Side-chain substitutions at a modelled nanobody interface

The target is a carboxymuconolactone decarboxylase family protein from Pseudomonadota.

Target sequence: MTIAEDNWNLIKKFTNLTLEDIEKQFVQIFPDLANKIIDDIYGSAYRRKHISMKTRHLITIGIISAMGGCENQLQFQLKAALSLGITPEEIREAFIQVAVFAGNARAINSATIFHSILTEEKINND

Starting nanobody, numbered sequentially: QVQLVESGGGLVQVGGSLRLSCVVSGSIFNIFLMGWYRQAPGKRREMVADITMSGYLEYAGSVKGRFTISRDNAKKTSYLQMNNVKPEDTGVYYCRLISDSEYWGQGTQVTVSS

Here is the predicted structure of the unmutated complex.
Amino acid sequence: MTIAEDNWNLIKKFTNLTLEDIEKQFVQIFPDLANKIIDDIYGSAYRRKHISMKTRHLITIGIISAMGGCENQLQFQLKAALSLGITPEEIREAFIQVAVFAGNARAINSATIFHSILTEEKINND
Amino acid sequence: QVQLVESGGGLVQVGGSLRLSCVVSGSIFNIFLMGWYRQAPGKRREMVADITMSGYLEYAGSVKGRFTISRDNAKKTSYLQMNNVKPEDTGVYYCRLISDSEYWGQGTQVTVSS
């Protein structure tokens, strides 16, 4: 386990996964890269104060949506957006920006993933 | 048609306690965030407390140590336990949730009297 405590305290706002789940599902795939990503995001970018965390995360959603080919990461970051208290209406506004500047195909693919997240049945945690 | 129904508001003495409840009625999907906001007369609505699906908690500085939010995911209910209340806690308390949309309750009045 190599995630710094301060980074973990921030990561908790973005996910309902346990520390063990993140270690198993993400860190153990490629530990050096995963630790770099965690430090870059939660140790650096998401600690900056010139824009709010919610505003920064909407920018993240727009970038990943426009890139395409990052569906697993987009799904994670859309769920994170909801946990941060970004509304579905605000997230759809990010998709509008994607439609205008990156194309309708990228926007509708992203909206389709988002719809499945919103209509997903909750997994029982017993 | 989804509705949020707050209960438990009313008159409470300074230093006393009150428990607010918010029940979701109607068909709804996952609730990613539940929270409580409040609005005093002549002031902007402000966040009081949030709780995520995983139980992560966030509080306004003015209520830390006095208020506790909790949620019952099976009953689709959130609770705000208000302890050691102060006159500045007076206001209308609104339940909020994030699911397939943002939803708000109609509000419940809390009045703190000396």
């Amino acid at each position: 386990m190599t995630i710094a405590e301060d980074n973990w305290n921030l990561i908790k706002k973005f996910t309902n996964l346990t520390l063990e789940d993140i270690e198993k599902q993400f860190v153990q795939i490629f530990p050096d890269l995963a630790n770099k990503i965690i430090d870059d995001i939660y140790g650096s970018a998401y600690r900056r104060k010139h824009i709010s965390m919610k505003t920064r995360h909407l920018i993240t959603i727009g970038i990943i949506s426009a890139m395409g080919g990052c569906e697993n990461q987009l799904q994670f970051q859309l769920k994170a957006a909801l946990s941060l208290g970004i509304t579905p209406e605000e997230i759809r506004e990010a998709f509008i920006q994607v439609a205008v500047f990156a194309g309708n195909a990228r926007a509708i693919n992203s909206a389709t993933i988002f719809h499945s997240i919103l209509t997903e049945e909750k997994i029982n945690n017993d | 048609q989804v509705q949020l129904v707050e209960s438990g508001g009313g008159l409470v003495q300074v230093g006393g306690s009150l428990r607010l409840s918010c029940v979701v009625s109607g068909s709804i999907f996952n609730i990613f965030l539940m929270g409580w906001y409040r609005q005093a007369p002549g002031k902007r609505r402000e966040m009081v407390a949030d709780i995520t699906m995983s139980g992560y908690l966030e509080y306004a500085g003015s209520v830390k140590g006095r208020f506790t939010i909790s949620r019952d995911n099976a009953k689709k209910t959130s609770y705000l336990q208000m302890n050691n209340v102060k006159p500045e806690d007076t206001g209308v308390y609104y339940c909020r949730l994030i699911s397939d949309s943002e939803y708000w309750g109609q509000g419940t009045q809390v009045t703190v009297s000396s």

All structures are computed, and each substitution's effect is inferred from a structure prediction model, not measured.

The first step combines Y56F in CDR2 with I98M in CDR3, presumably making the binder far inferior to the parent, the best design so far. In the parent, Tyr56 rests against the target's Lys12 and Lys13, and Ile98 against its Leu82 and Thr87. The variant has no reliable pose, so the lost hydroxyl and the longer, unbranched methionine cannot be assessed separately.

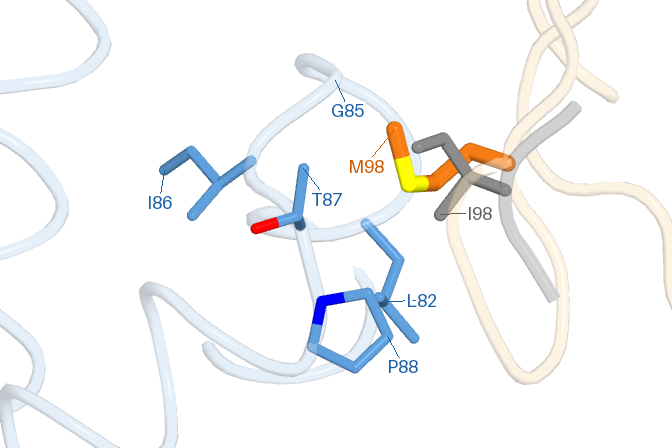
I98M beside target Leu82, Thr87 and Pro88, with the old side chain gray, the new one orange and target residues blue. The close-ups each come from a single predicted structure, whose polar contacts are dashed; the text counts only contacts that most of the models share.

For I98F alone, the model expects binding to fall sharply, and again finds no convincing complex. Phenylalanine preserves hydrophobicity, which suggests that the surface at the target's Leu82 and Thr87 also demands a particular size or shape.

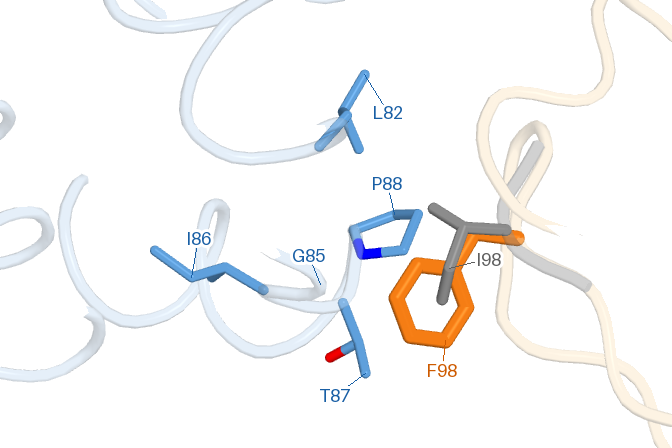
I98F near target Leu82 and Thr87.

With L57P in CDR2 and S101G in CDR3 installed, the binder is predicted to prove superior, and it becomes the parent. Position 57 has no consistent target contact before or after. Gly101 gives up serine's hydrogen bond to the target's Glu89 and only grazes Pro88, while the binder's Met53 gains packing against Asn16. Proline restricts a backbone and glycine loosens it, so either might help the loops settle.

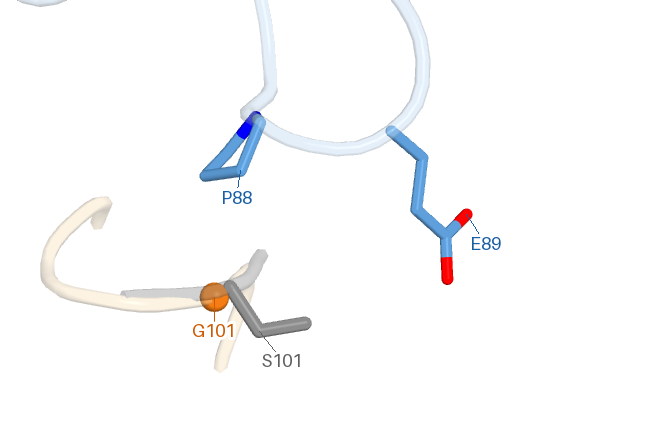
S101G beside target Pro88 and Glu89.

In terms of binding the target, F32W in CDR1 presumably improves on the parent, and it is carried forward. Tryptophan retains phenylalanine's contacts with the target's Leu82 and Ile117 and also reaches Lys79. The larger ring probably covers more nonpolar surface, including lysine's hydrocarbon stem.

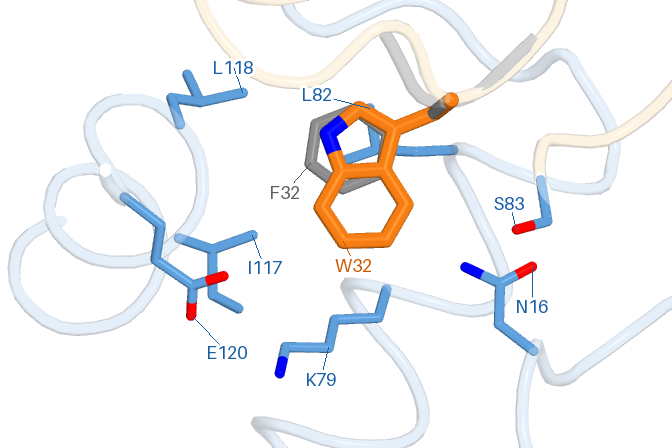
F32W among target Lys79, Leu82 and Ile117.

For Y56W with G101L, the model expects binding to hold, and the parent stays. Trp56 keeps contact with the target's Lys12 but loses Lys13, while Leu101 merely brushes Pro88 and Glu89. Neither larger side chain appears to find additional surface to bury.

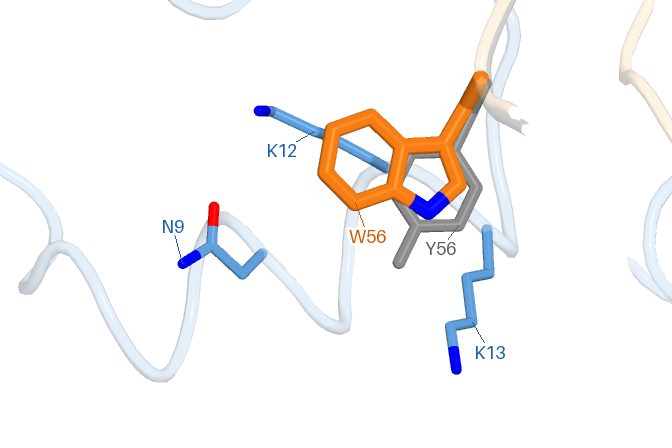
Y56W beside target Asn9, Lys12 and Lys13.

With L33M in CDR1 and G101H installed, the binder is predicted to prove inferior. Leu33 lightly touches the target from Leu82 to Gly85, and methionine loses Leu84 from that set. His101 only skims Pro88 and Glu89. The binder's Ser27, Ile28 and Asn30 gain hydrogen bonds to the target's Asn124, Ile123 and Glu121, respectively, so the contacts do not readily explain the decline.

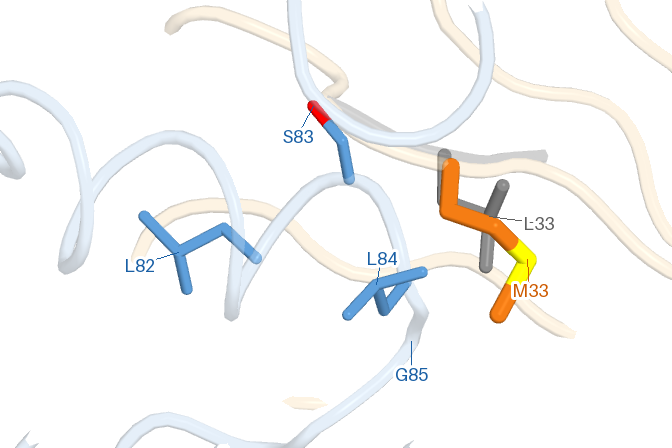
L33M against target residues Leu82 to Gly85.

The next step, W32D with E102A in CDR3, presumably leaves binding far weaker, and yields no dependable pose. Aspartate puts a small charged group where a ring covered the target's Leu82 and Ile117, and alanine removes most of a side chain that lay against Thr87. Either loss could matter.

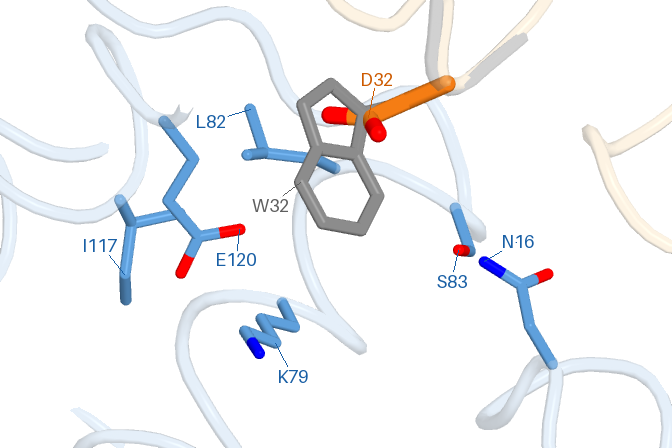
W32D laid onto the parent's pose, near target Lys79, Leu82 and Ile117.

For G101R, the model expects binding to remain about level, and the parent is retained. Like glycine, arginine barely reaches the target's Pro88, and it forms no salt bridge with nearby Glu89. This position seems to lie at the rim, where a long side chain can extend into solvent.

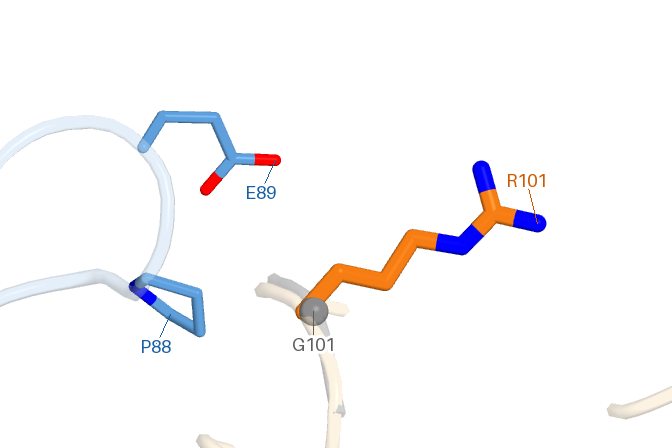
G101R near target Pro88 and Glu89.

With I98T installed, the binder is predicted to prove far inferior. Threonine packs against the target's Pro88 instead of Leu82 and Thr87. The binder's Glu102 also comes close to the like-charged Glu89, and its Ser54 loses a backbone hydrogen bond to Asn16. Threonine branches as isoleucine does but is smaller and polar, so shape without hydrophobic bulk seems insufficient.

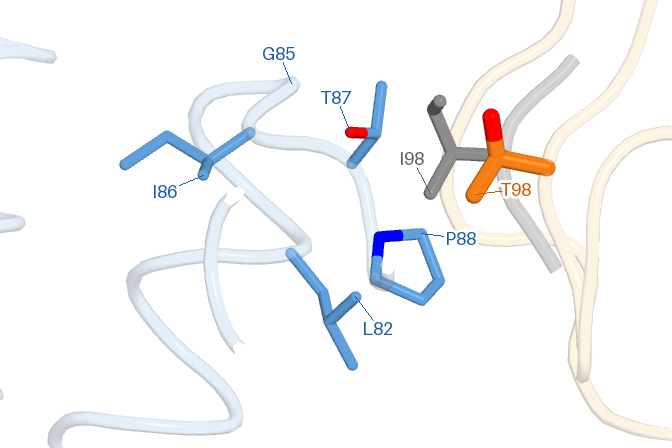
I98T beside target Leu82, Thr87 and Pro88.

In terms of binding the target, W32I with L33M presumably falls far below the parent, and the model cannot place the variant confidently. Isoleucine may be too compact to span the target's Lys79, Leu82 and Ile117 as the ring did. However, Met33 also appeared in an earlier weaker variant and may share responsibility.

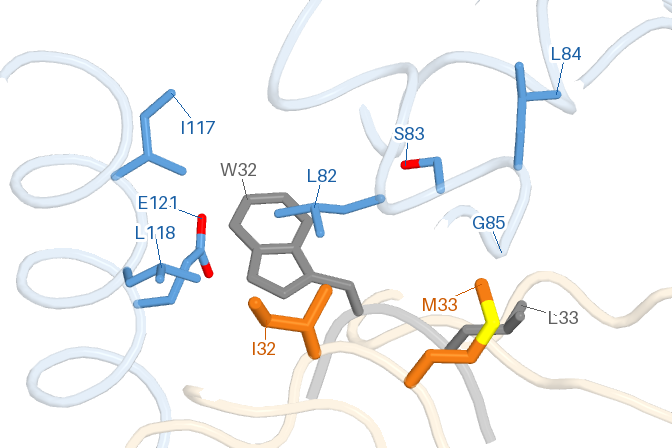
W32I and L33M near target Leu82, Ser83 and Ile117.

For L33A with D100Y in CDR3, the model expects binding to drop steeply, with no trustworthy pose. Both original residues make only slight contact, Leu33 with the target's Leu82 to Gly85 and Asp100 with Pro88 and Leu118. The contacts therefore explain little, although removing leucine's bulk or adding a ring could disturb the loops.

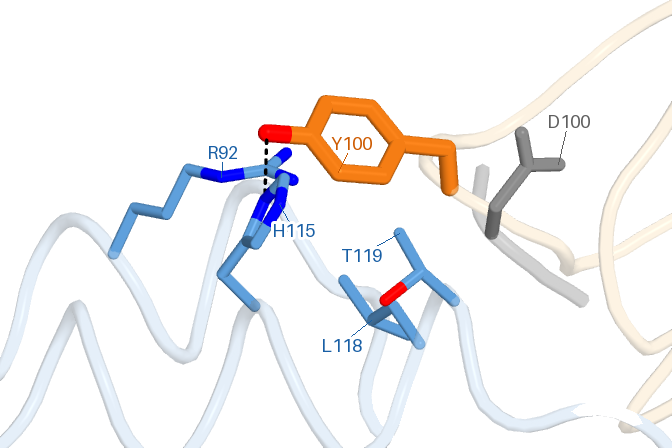
D100Y near target Arg92, His115 and Leu118.

With I98L and E102K installed, the binder is predicted to prove much poorer, and no reliable complex emerges. Leucine shifts the branch point of the side chain facing the target's Leu82 and Thr87, while lysine reverses the charge of another residue resting on Thr87. The result fits a strict shape requirement at position 98 but does not isolate it.

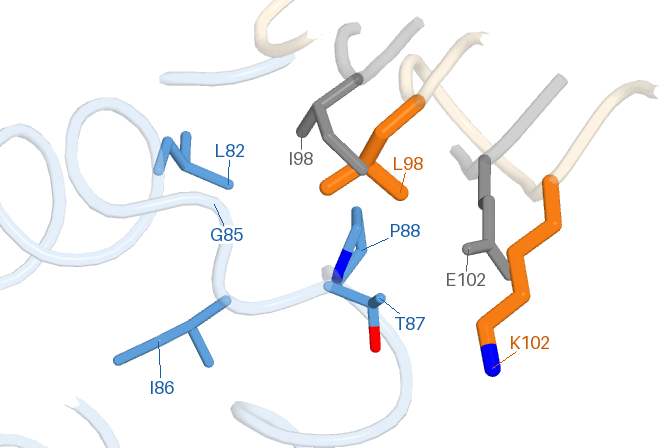
I98L and E102K near target Leu82 and Thr87.

Pairing I98T with D100R presumably makes the binder far inferior to the parent, and leaves its pose unresolved. Thr98 alone already forfeited the packing on the target's Leu82 and Thr87. A long positive side chain at position 100, formerly in light contact with Pro88 and Leu118, evidently does not compensate.

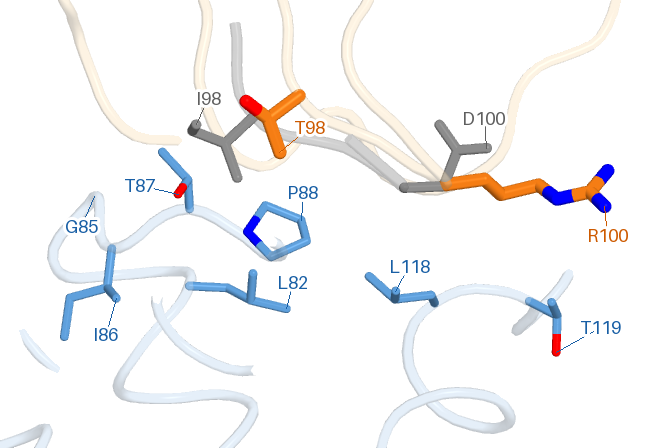
I98T and D100R near target Leu82, Thr87, Pro88 and Leu118.

For Y56H with G101R, the model expects little change in binding, and the parent stands. His56 lies against the target's Lys12 and Lys13 as tyrosine did, and Arg101 again just grazes Pro88. Since G101R was neutral alone, a smaller ring appears adequate at position 56.

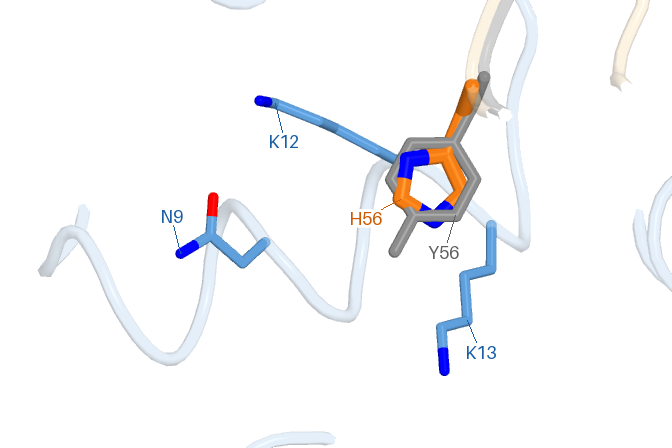
Y56H beside target Lys12 and Lys13.

With L33V and, in CDR3, S99G installed, the binder is predicted to prove weaker. Val33 packs on the target's Ser83 alone, and Gly99 keeps faint contact with Pro88 and Leu118 but loses Leu82. The binder's Arg96 also loses its hydrogen bond to the Gly85 backbone, and Ile98 no longer packs on Leu82. One or both of the original residues may thus hold their neighbours in place.

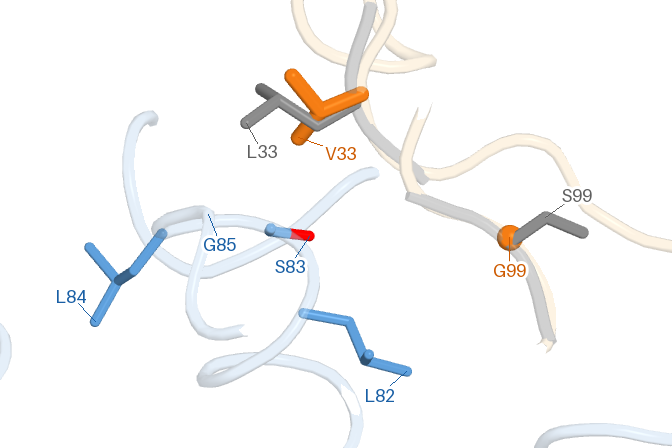
L33V and S99G near target residues Leu82 to Gly85.

In terms of binding the target, F29I in CDR1 with S99Q presumably makes the binder inferior. Phe29 packs against the target's Leu118 and Thr119, which isoleucine scarcely reaches, and Gln99 loses serine's slight contact with Leu82. Loss of the ring's broad surface is a plausible cause, though the substitutions are not separated.

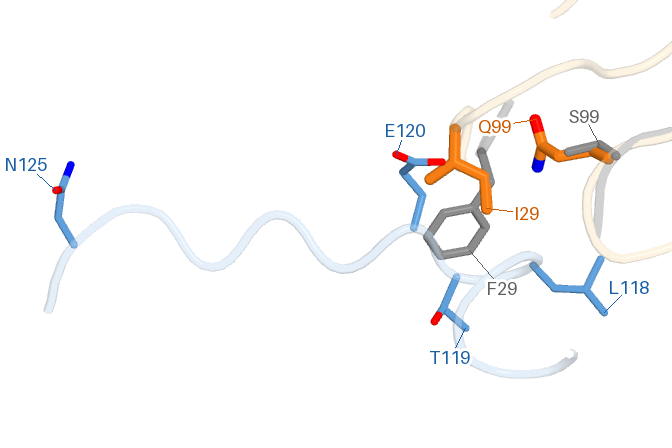
F29I and S99Q near target Leu118, Thr119 and Glu120.

For W32Y with T52H in CDR2, the model expects binding to rise, and both are kept. Tyr32 retains the target's Lys79 and Leu82 but loses Ile117. Whereas Thr52 only brushed Lys13 and Ser83, histidine packs on Lys13 and hydrogen-bonds to the Ser83 backbone. The binder's Met53 gains packing on Thr15 and Ser83 and a backbone hydrogen bond to Ser83, while Ser54 loses its backbone bond to Asn16. A more closely seated CDR2 may explain the gain, but neither substitution is tested alone.

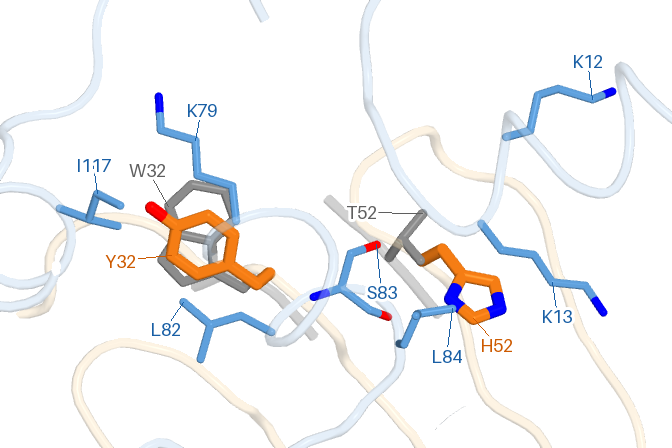
W32Y and T52H among target Lys13, Lys79, Leu82 and Ser83.

This design is the best overall. It differs from the start by F32Y, T52H, L57P and S101G, has a confidently modelled interface, and is predicted to bind far better.

Final sequence: QVQLVESGGGLVQVGGSLRLSCVVSGSIFNIYLMGWYRQAPGKRREMVADIHMSGYPEYAGSVKGRFTISRDNAKKTSYLQMNNVKPEDTGVYYCRLISDGEYWGQGTQVTVSS

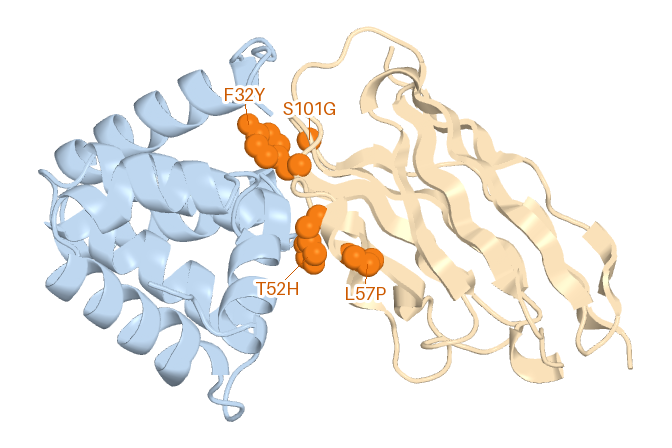
The final complex, with the target pale blue, the binder pale orange and side chains that differ from the start shown as orange spheres.

The predictions favor a binder that covers the target's Leu82 with isoleucine at position 98, which also meets Thr87, and an aromatic ring at position 32, which reaches Lys79 as tryptophan or tyrosine. Alongside them, the binder's Arg96 bonds to the Gly85 backbone despite the nearby positive Lys54, Glu102 rests on Thr87, and Phe29, in the final model, lies along Thr119 to Glu121. In CDR2, the favored arrangement has His52 and Met53 hydrogen-bonding to the target's Ser83, a ring at position 56 against Lys12, and Glu58 forming a salt bridge with Lys13. Position 101 accepts glycine, leucine or arginine with little predicted difference.

The predictions argue most clearly against replacing the binder's Ile98, whether with a bulkier or a smaller polar residue. They also disfavor non-aromatic residues at positions 29 and 32 and changes to Leu33, Ser99, Asp100 or Glu102, although these cautions rest only on paired substitutions.